# Shaping a minibinder against a bacterial cysteine methyltransferase

An isoleucine on a loop offers a branched, water-avoiding side chain at this site on the target, a bacterial cysteine methyltransferase. Beside it runs a helix that mixes glutamates and arginines with leucine and methionine. The starting design is a 67-residue minibinder that meets this surface with two helices.

Target sequence: MIARELILETVMRIPEGRVATYGQVARAAGLPGRARLVGKSLRGLGAESIVPWQRVLGAGGRISIPDAQTARLQRDLLQDEGVRFSGKRVLLAGQLWDEGLDD

Starting binder sequence: SREETIRKYEENVALLPLFQRLFQRIEASMDDSTPEGREEKRKFRERYERDAAKELAHIARLRALIQ

Modelled complex:
Amino acid sequence: MIARELILETVMRIPEGRVATYGQVARAAGLPGRARLVGKSLRGLGAESIVPWQRVLGAGGRISIPDAQTARLQRDLLQDEGVRFSGKRVLLAGQLWDEGLDD
Amino acid sequence: SREETIRKYEENVALLPLFQRLFQRIEASMDDSTPEGREEKRKFRERYERDAAKELAHIARLRALIQ
Repeated sequence: MIARELILETVMRIPEGRVATYGQVARAAGLPGRARLVGKSLRGLGAESIVPWQRVLGAGGRISIPDAQTARLQRDLLQDEGVRFSGKRVLLAGQLWDEGLDD
Repeated sequence: SREETIRKYEENVALLPLFQRLFQRIEASMDDSTPEGREEKRKFRERYERDAAKELAHIARLRALIQ
């Protein structure tokens, strides 16, 4: 539970209009290498969750959610925030949250 | 199904205290020494309150379906 709380708090800190990868969230939460746990911790949050799970992406800006309706919802929510896409991927350049970046 | 609805209801109810605690911790960490910081803090609280109201409405709908 403490790891999930660290992850959820980290995600809640991502500003509107910014995005982060699962690995970036893990590093920012103090859990480097735990990207899979980030995905697990965000699973089951509803469409109107207080936690902005939509701001968390796979490598290269990929929407990685297997459920097609939830994946479409993620894209729609990000577009409403003004996040830009190139095809099916979010353009990470200029839109990445500046915490937890890999050097 | 009714069983799935009960499970969703219980999950949503259990998560609210956690979200409130996380919100309070983040809000307490935000810089409010400048007008810009105070405005960002106010916007964060407004967004949280809006989202919490939507979550409570969802919980109420789930409760009604169980009854």

All structures and binding outcomes here are computational estimates, and none has been measured. Each variant makes substitutions in the template, meaning the best binder so far.

## Variant 1

Problem: What follows from p.Phe19Gln in helix 1 and p.Glu55Asp in helix 2?

Solution: Predicted binding is far weaker, so the template stays. Binder Phe19 rests against target Ile50 and Val51, while binder Glu55 only grazes that loop. The variant cannot be placed reliably. Losing hydrophobic packing is a likely cause, though neither substitution is tested alone.

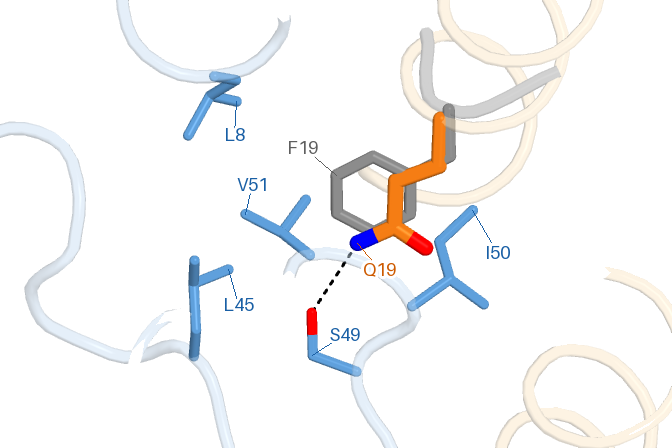
Substitution p.Phe19Gln, with the old side chain gray, the new one orange, and target residues including Ile50 and Val51 blue. Here and below, any dashes link polar atoms that lie close in one sampled model; the discussion ignores those that don't recur across predictions.

## Variant 2

Problem: How does helix 1 respond to p.Leu18Ala and p.Phe19Asn?

Solution: A large predicted loss leaves the template unchanged. Binder Leu18 lies against target Glu5, and binder Phe19 against the loop. No dependable bound structure emerges, plausibly because both replacements offer less nonpolar surface to bury.

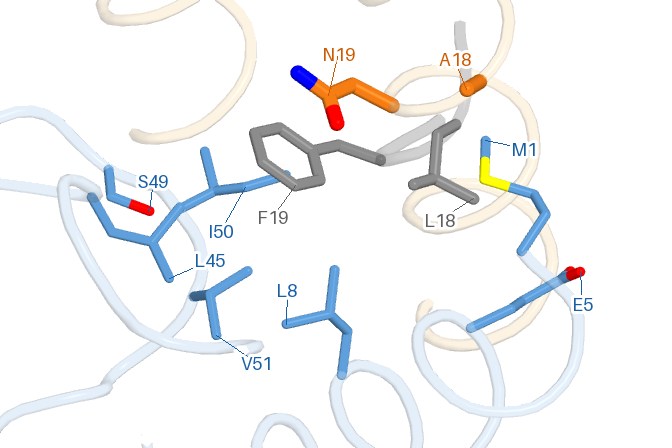
Substitutions p.Phe19Asn and p.Leu18Ala with target Glu5, Ile50 and Val51.

## Variant 3

Problem: What do p.Leu15Met in helix 1 and p.Lys54Glu in helix 2 do?

Solution: Predicted binding is essentially unchanged, and the template is kept. Binder Leu15 brushes target Arg4 and Leu45, whereas methionine brushes target Arg4 and Leu8. At binder position 54, packing against target Glu48 fades to a light touch. Neither original side chain seems to contribute much.

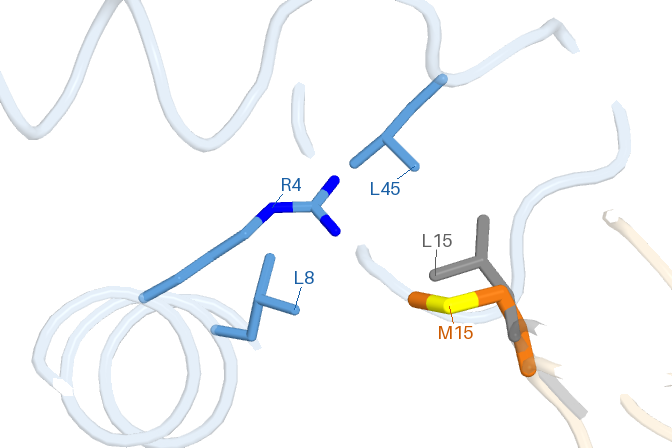
Substitution p.Leu15Met with target Arg4, Leu8 and Leu45.

## Variant 4

Problem: What happens when p.Phe19Met accompanies p.Lys54Tyr?

Solution: The modelled interaction gets much weaker, and both are dropped. In the template, these positions meet target Ile50, Val51 and Glu48, but the new contacts are uncertain. Methionine is hydrophobic yet flexible, so binder position 19 may need a rigid ring, although the tyrosine could also be responsible.

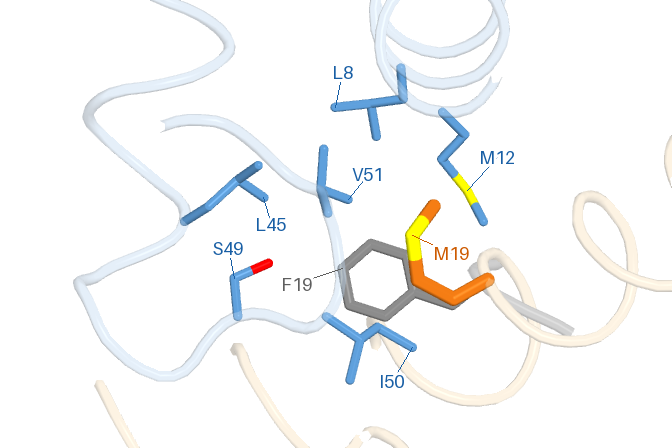
Substitution p.Phe19Met with target Leu45, Ile50 and Val51.

## Variant 5

Problem: How does the binder fare with p.Arg21Pro, p.Arg25Glu and p.Asp51Glu?

Solution: This set is predicted to destabilize the complex greatly and is discarded. Binder Arg21 and Arg25 form salt bridges with target Glu5 and Glu9, and binder Asp51 leans on target Ile50. The variant's placement is unresolved. Proline probably disturbs helix 1, while glutamate at position 25 would face a like charge.

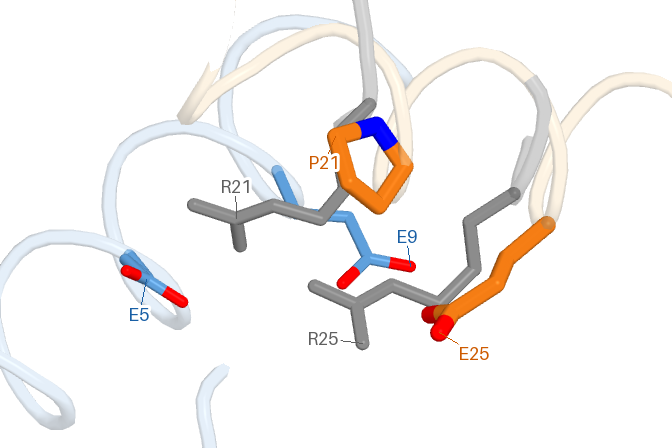
Substitutions p.Arg25Glu and p.Arg21Pro, overlaid on the template's pose, with target Glu5 and Glu9.

## Variant 6

Problem: What is the effect of p.Arg21Tyr and p.Ile26Trp in helix 1?

Solution: Predicted binding is much weaker, so the template stands. Binder Arg21 pairs with target Glu5, and binder Ile26 nestles among target Glu9, Met12 and Arg13. Tryptophan may be too bulky for that space, but there is no trustworthy model of the new contacts.

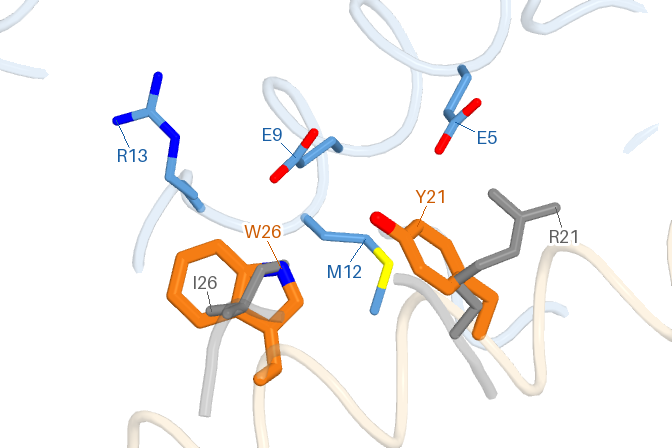
Substitutions p.Ile26Trp and p.Arg21Tyr with target Glu5, Glu9, Met12 and Arg13.

## Variant 7

Problem: What comes of p.Arg25Met and p.Ser29Pro, one helical turn apart?

Solution: The predicted loss is large, and neither is kept. Methionine cannot reproduce the salt bridge to target Glu9, and proline lacks the hydroxyl that serine can offer in its hydrogen bond to target Arg13. Either loss, or backbone strain, could explain why no clear binding position appears.

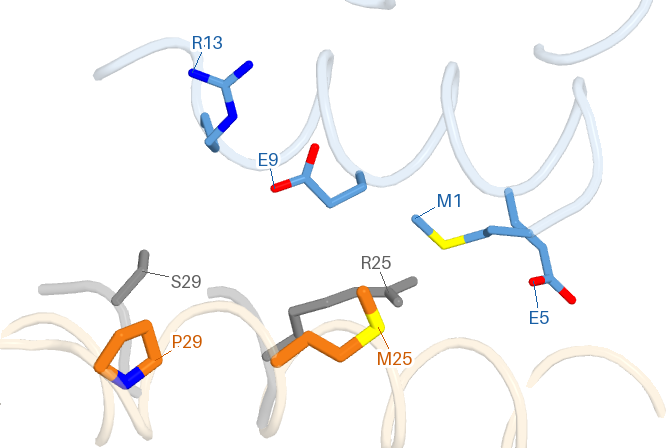
Substitutions p.Arg25Met and p.Ser29Pro with target Glu9 and Arg13.

## Variant 8

Problem: How do p.Phe19His, p.Ser29Gly and p.Arg47Trp act together?

Solution: They sharply weaken the modelled interaction, and the template remains. Binder Phe19 and Ser29 engage the target's loop and Arg13 respectively, while binder Arg47 has no regular partner. The new arrangement is uncertain. Histidine may be too polar for the loop, and glycine may loosen the helix.

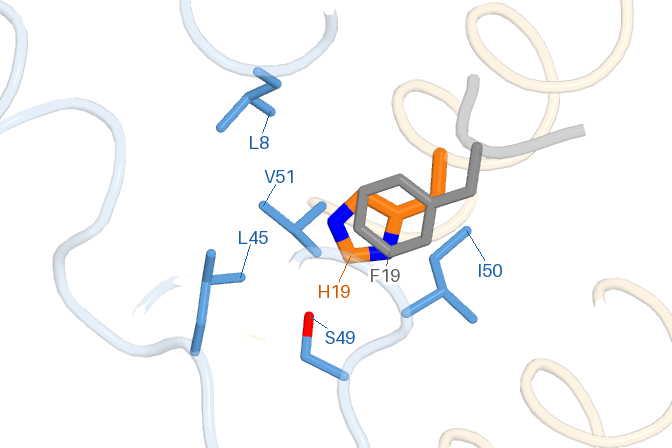
Substitution p.Phe19His with target Leu45, Ile50 and Val51.

## Variant 9

Problem: What results from p.Phe23Lys in helix 1 and p.Arg47Asp in helix 2?

Solution: Predicted binding is stronger, and this variant becomes the template. The substituted residues' own contacts do not explain why: position 23 still only skims target Met12, and the previously unengaged position 47 now puts a negative charge near target Glu16.

Elsewhere, binder Lys43 gains a salt bridge to target Glu16, while binder Tyr48 and Ala52 gain packing against target Met12 and Ile50 respectively. Helix 2 may be settling more snugly, though neither substitution can take sole credit.

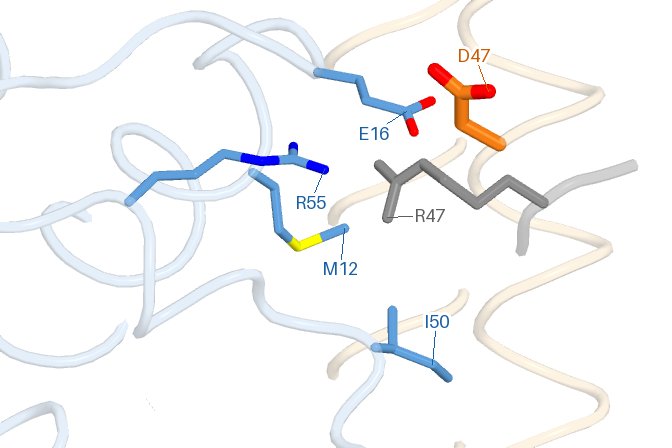
Substitution p.Arg47Asp with target Met12, Glu16, Ile50 and Arg55.

## Variant 10

Problem: What do p.Leu15Phe, p.Tyr48Thr and p.Arg61Tyr do to this template?

Solution: They bring a large predicted loss and are set aside. Binder Tyr48 spans target Met12 and Ile50, whereas binder Leu15 makes only glancing contact and Arg61 none that persists. The variant has no reliable placement. Threonine may be too short to reach both target residues.

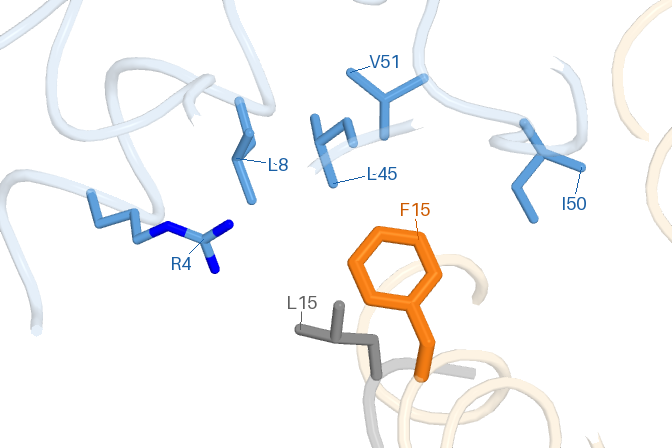
Substitution p.Leu15Phe with target Arg4, Leu8 and Leu45.

## Variant 11

Problem: How does p.Phe19Met fare alongside p.Lys23Gln?

Solution: The pair is predicted to destabilize the complex severely, so the template holds. Binder Lys23 scarcely reaches target Met12, while binder Phe19 presses on target Ile50 and Val51. The new contacts cannot be assigned, but a second loss involving methionine points toward the missing ring.

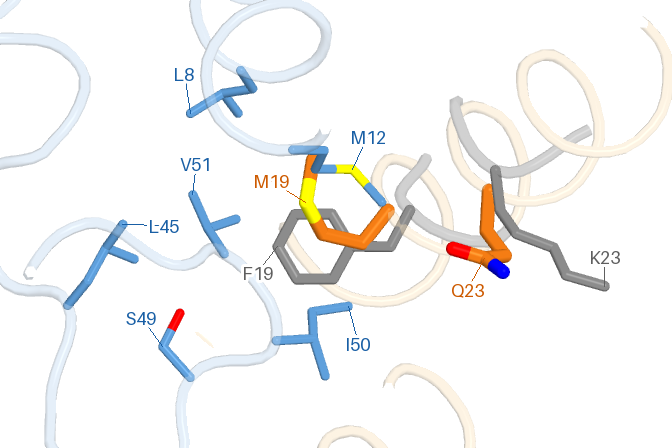
Substitutions p.Phe19Met and p.Lys23Gln with target Met12, Ile50 and Val51.

## Variant 12

Problem: What happens with p.Arg21Ile and p.Ser29Val in helix 1?

Solution: Predicted binding is far weaker, and both are rejected. These nonpolar side chains cannot supply the salt bridge to target Glu5 or the hydrogen bond to target Arg13, and no convincing complex emerges. Their branching near the backbone may also strain the helix. Which substitution matters more is unresolved.

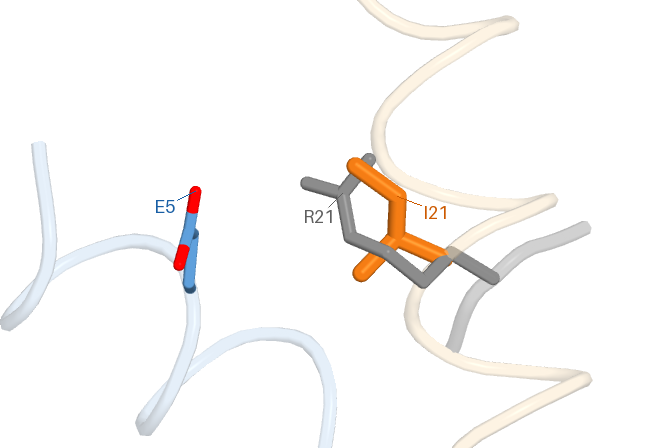
Substitution p.Arg21Ile with target Glu5.

## Variant 13

Problem: How does helix 2 respond to p.Asp51Asn and p.His58Phe?

Solution: The modelled interaction gets stronger, and both enter the template. Binder Asn51 keeps the packing against target Ile50 and adds a hydrogen bond to its backbone. Unlike aspartate, asparagine can donate such bonds as well as accept them. Binder Phe58 lies against target Glu48, where histidine has no lasting contact. Either could contribute.

Meanwhile, binder Asp47 gains a salt bridge to target Arg55, and binder Lys43 loses its bridge to target Glu16.

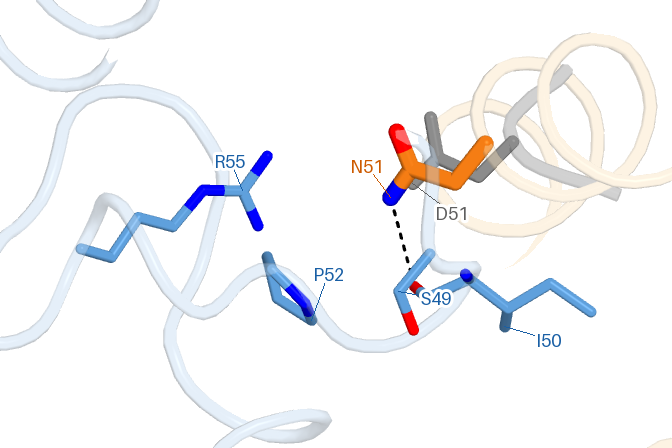
Substitution p.Asp51Asn with target Ser49, Ile50, Pro52 and Arg55.

## Variant 14

Problem: What follows from the neighbouring substitutions p.Leu22Val and p.Lys23Gln?

Solution: There is a large predicted loss, so the template is retained. Binder Leu22 contacts target Leu8, Glu9 and Met12, but the shorter valine misses Leu8. Position 23 remains marginal. Binder Asn51 also loses its hydrogen bond, although binder Phe44 gains contact with target Arg13. Poorer hydrophobic filling is a plausible cause, but the glutamine's role is not isolated.

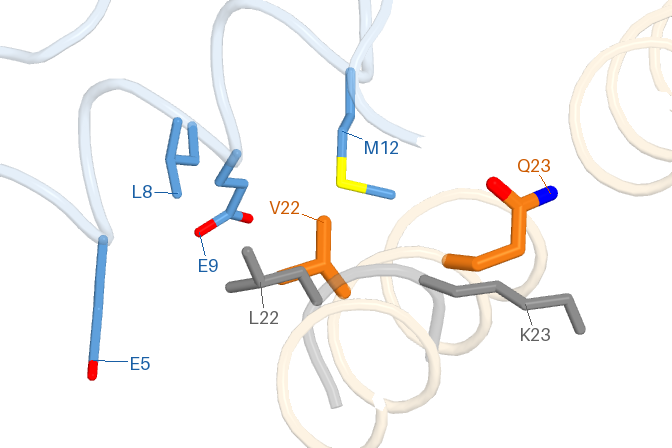
Substitutions p.Leu22Val and p.Lys23Gln with target Leu8, Glu9 and Met12.

## Variant 15

Problem: What is the combined effect of p.Asn12Gln, p.Leu15Arg and p.Lys54Arg?

Solution: They are predicted to stabilize the complex, and all three join the template. Beforehand, binder positions 12 and 15 have no consistent partners, and Lys54 only grazes target Glu48.

Now binder Gln12 hydrogen-bonds to the backbone of target Glu48. Binder Arg15 bonds to the backbones of target Leu45 and Glu48 and lies against Leu45, which binder Phe19 also reaches. From helix 2, Arg54 hydrogen-bonds to target Gln54 and the backbone of target Ser49. Long hydrogen-bond donors seem well suited to this accessible backbone, though their individual contributions are unknown.

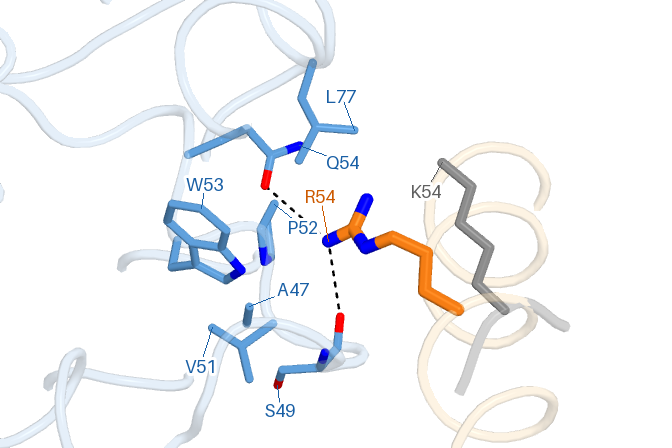
Substitution p.Lys54Arg with target Ser49, Trp53 and Gln54.

## Variant 16

Problem: What comes of p.Arg25Tyr in helix 1 and p.Asn51Ile in helix 2?

Solution: The modelled interaction gets far weaker, and neither is adopted. Binder Arg25 pairs with target Glu9, and binder Asn51 sits against target Ile50. The variant's contacts are uncertain. Losing the positive charge would fit every replacement tried at position 25, though isoleucine might also crowd the loop.

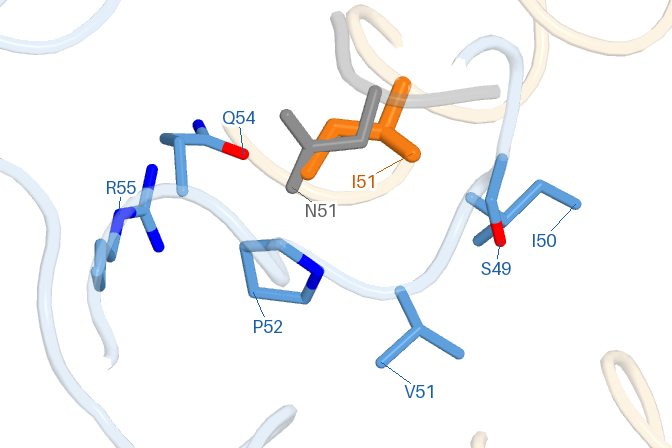
Substitution p.Asn51Ile, overlaid on the template's pose, with target Ile50, Pro52 and Gln54.

## Variant 17

Problem: How does the binder fare with p.Arg21Phe and p.Phe58Trp?

Solution: Predicted binding is about the same, so the template stays. Binder position 21 trades its salt bridge with target Glu5 for packing against target Met1. Tryptophan preserves the contact with target Glu48, while binder Phe19 loses target Leu45. The Glu5 bridge therefore appears replaceable, at least in this setting.

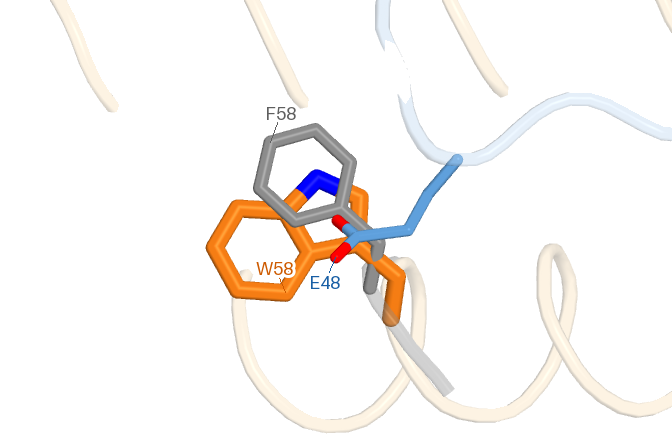
Substitution p.Phe58Trp with target Glu48.

## Variant 18

Problem: What happens when p.Phe19Gln accompanies p.Asp47Ser?

Solution: Predicted binding is much weaker, leaving the template in place. Binder Gln19 still meets target Ile50 and Val51 but loses Leu45. Serine removes the like charge near target Glu16, yet exchanges the salt bridge with target Arg55 for a hydrogen bond. Binder Arg54 also loses its bond to target Ser49. A polar amide probably makes a poor partner for the hydrophobic patch even when touching it, though serine may share the blame.

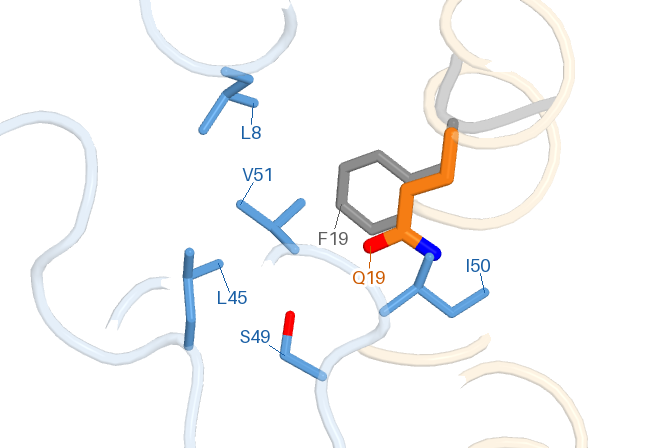
Substitution p.Phe19Gln with target Leu45, Ile50 and Val51.

## Variant 19

Problem: What results from p.Arg15Glu and p.Asp47Trp?

Solution: A large predicted loss rules out this pair. Glutamate cannot donate arginine's hydrogen bonds to the backbones of target Leu45 and Glu48, and tryptophan cannot form the salt bridge to target Arg55. Both losses could matter, but the variant gives no dependable structure to check.

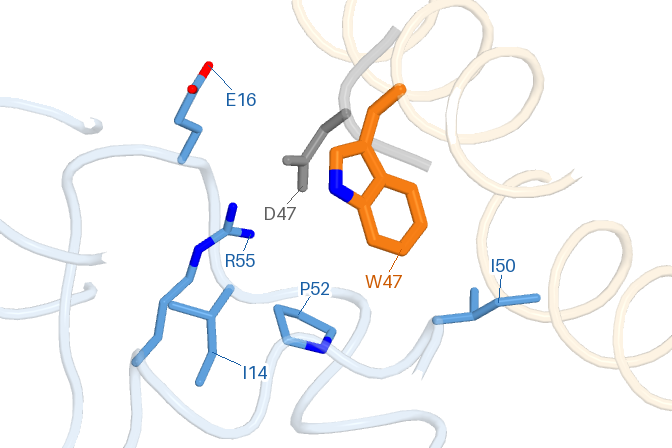
Substitution p.Asp47Trp, overlaid on the template's pose, with target Glu16, Pro52 and Arg55.

## What the target wants from a binder

The best design is variant 15, whose predicted binding is far stronger than the starting design's. It carries p.Asn12Gln, p.Leu15Arg, p.Phe23Lys, p.Arg47Asp, p.Asp51Asn, p.Lys54Arg and p.His58Phe, and its interface is modelled with confidence.

Final binder sequence: SREETIRKYEEQVARLPLFQRLKQRIEASMDDSTPEGREEKRKFREDYERNAARELAFIARLRALIQ

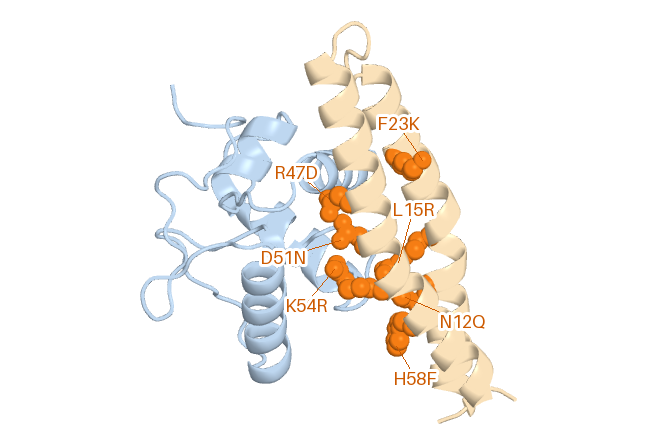
The whole final complex, with the target pale blue, the binder pale orange and side chains that differ from the start as orange spheres.

The predictions favor a hydrophobic centre. Binder Phe19 covers target Leu45, Ile50 and Val51, binder Leu22 and Ile26 fit along the target helix around Met12, and binder Tyr48 spans target Met12 and Ile50. Binder Asn51, Ala52 and Glu55 also surround that isoleucine, although Asn51 no longer shows its hydrogen bond in the final model.

Around this centre, they favor matched polar groups: binder Arg25 opposite target Glu9, binder Ser29 beside target Arg13, and long hydrogen-bond donors at binder positions 12, 15 and 54 for the backbone in and beside the loop. Binder Asp47 and Arg50 form salt bridges with target Arg55 and Glu16 respectively. Binder position 58 appears to accept phenylalanine or tryptophan, and position 21 arginine or phenylalanine.

The predictions argue against replacing binder Phe19, shortening Leu22 or Tyr48, enlarging Ile26, removing the positive charge at position 25, or putting proline into helix 1. Because every variant combines substitutions, these preferences remain inferences, with the most repeated support for phenylalanine at position 19.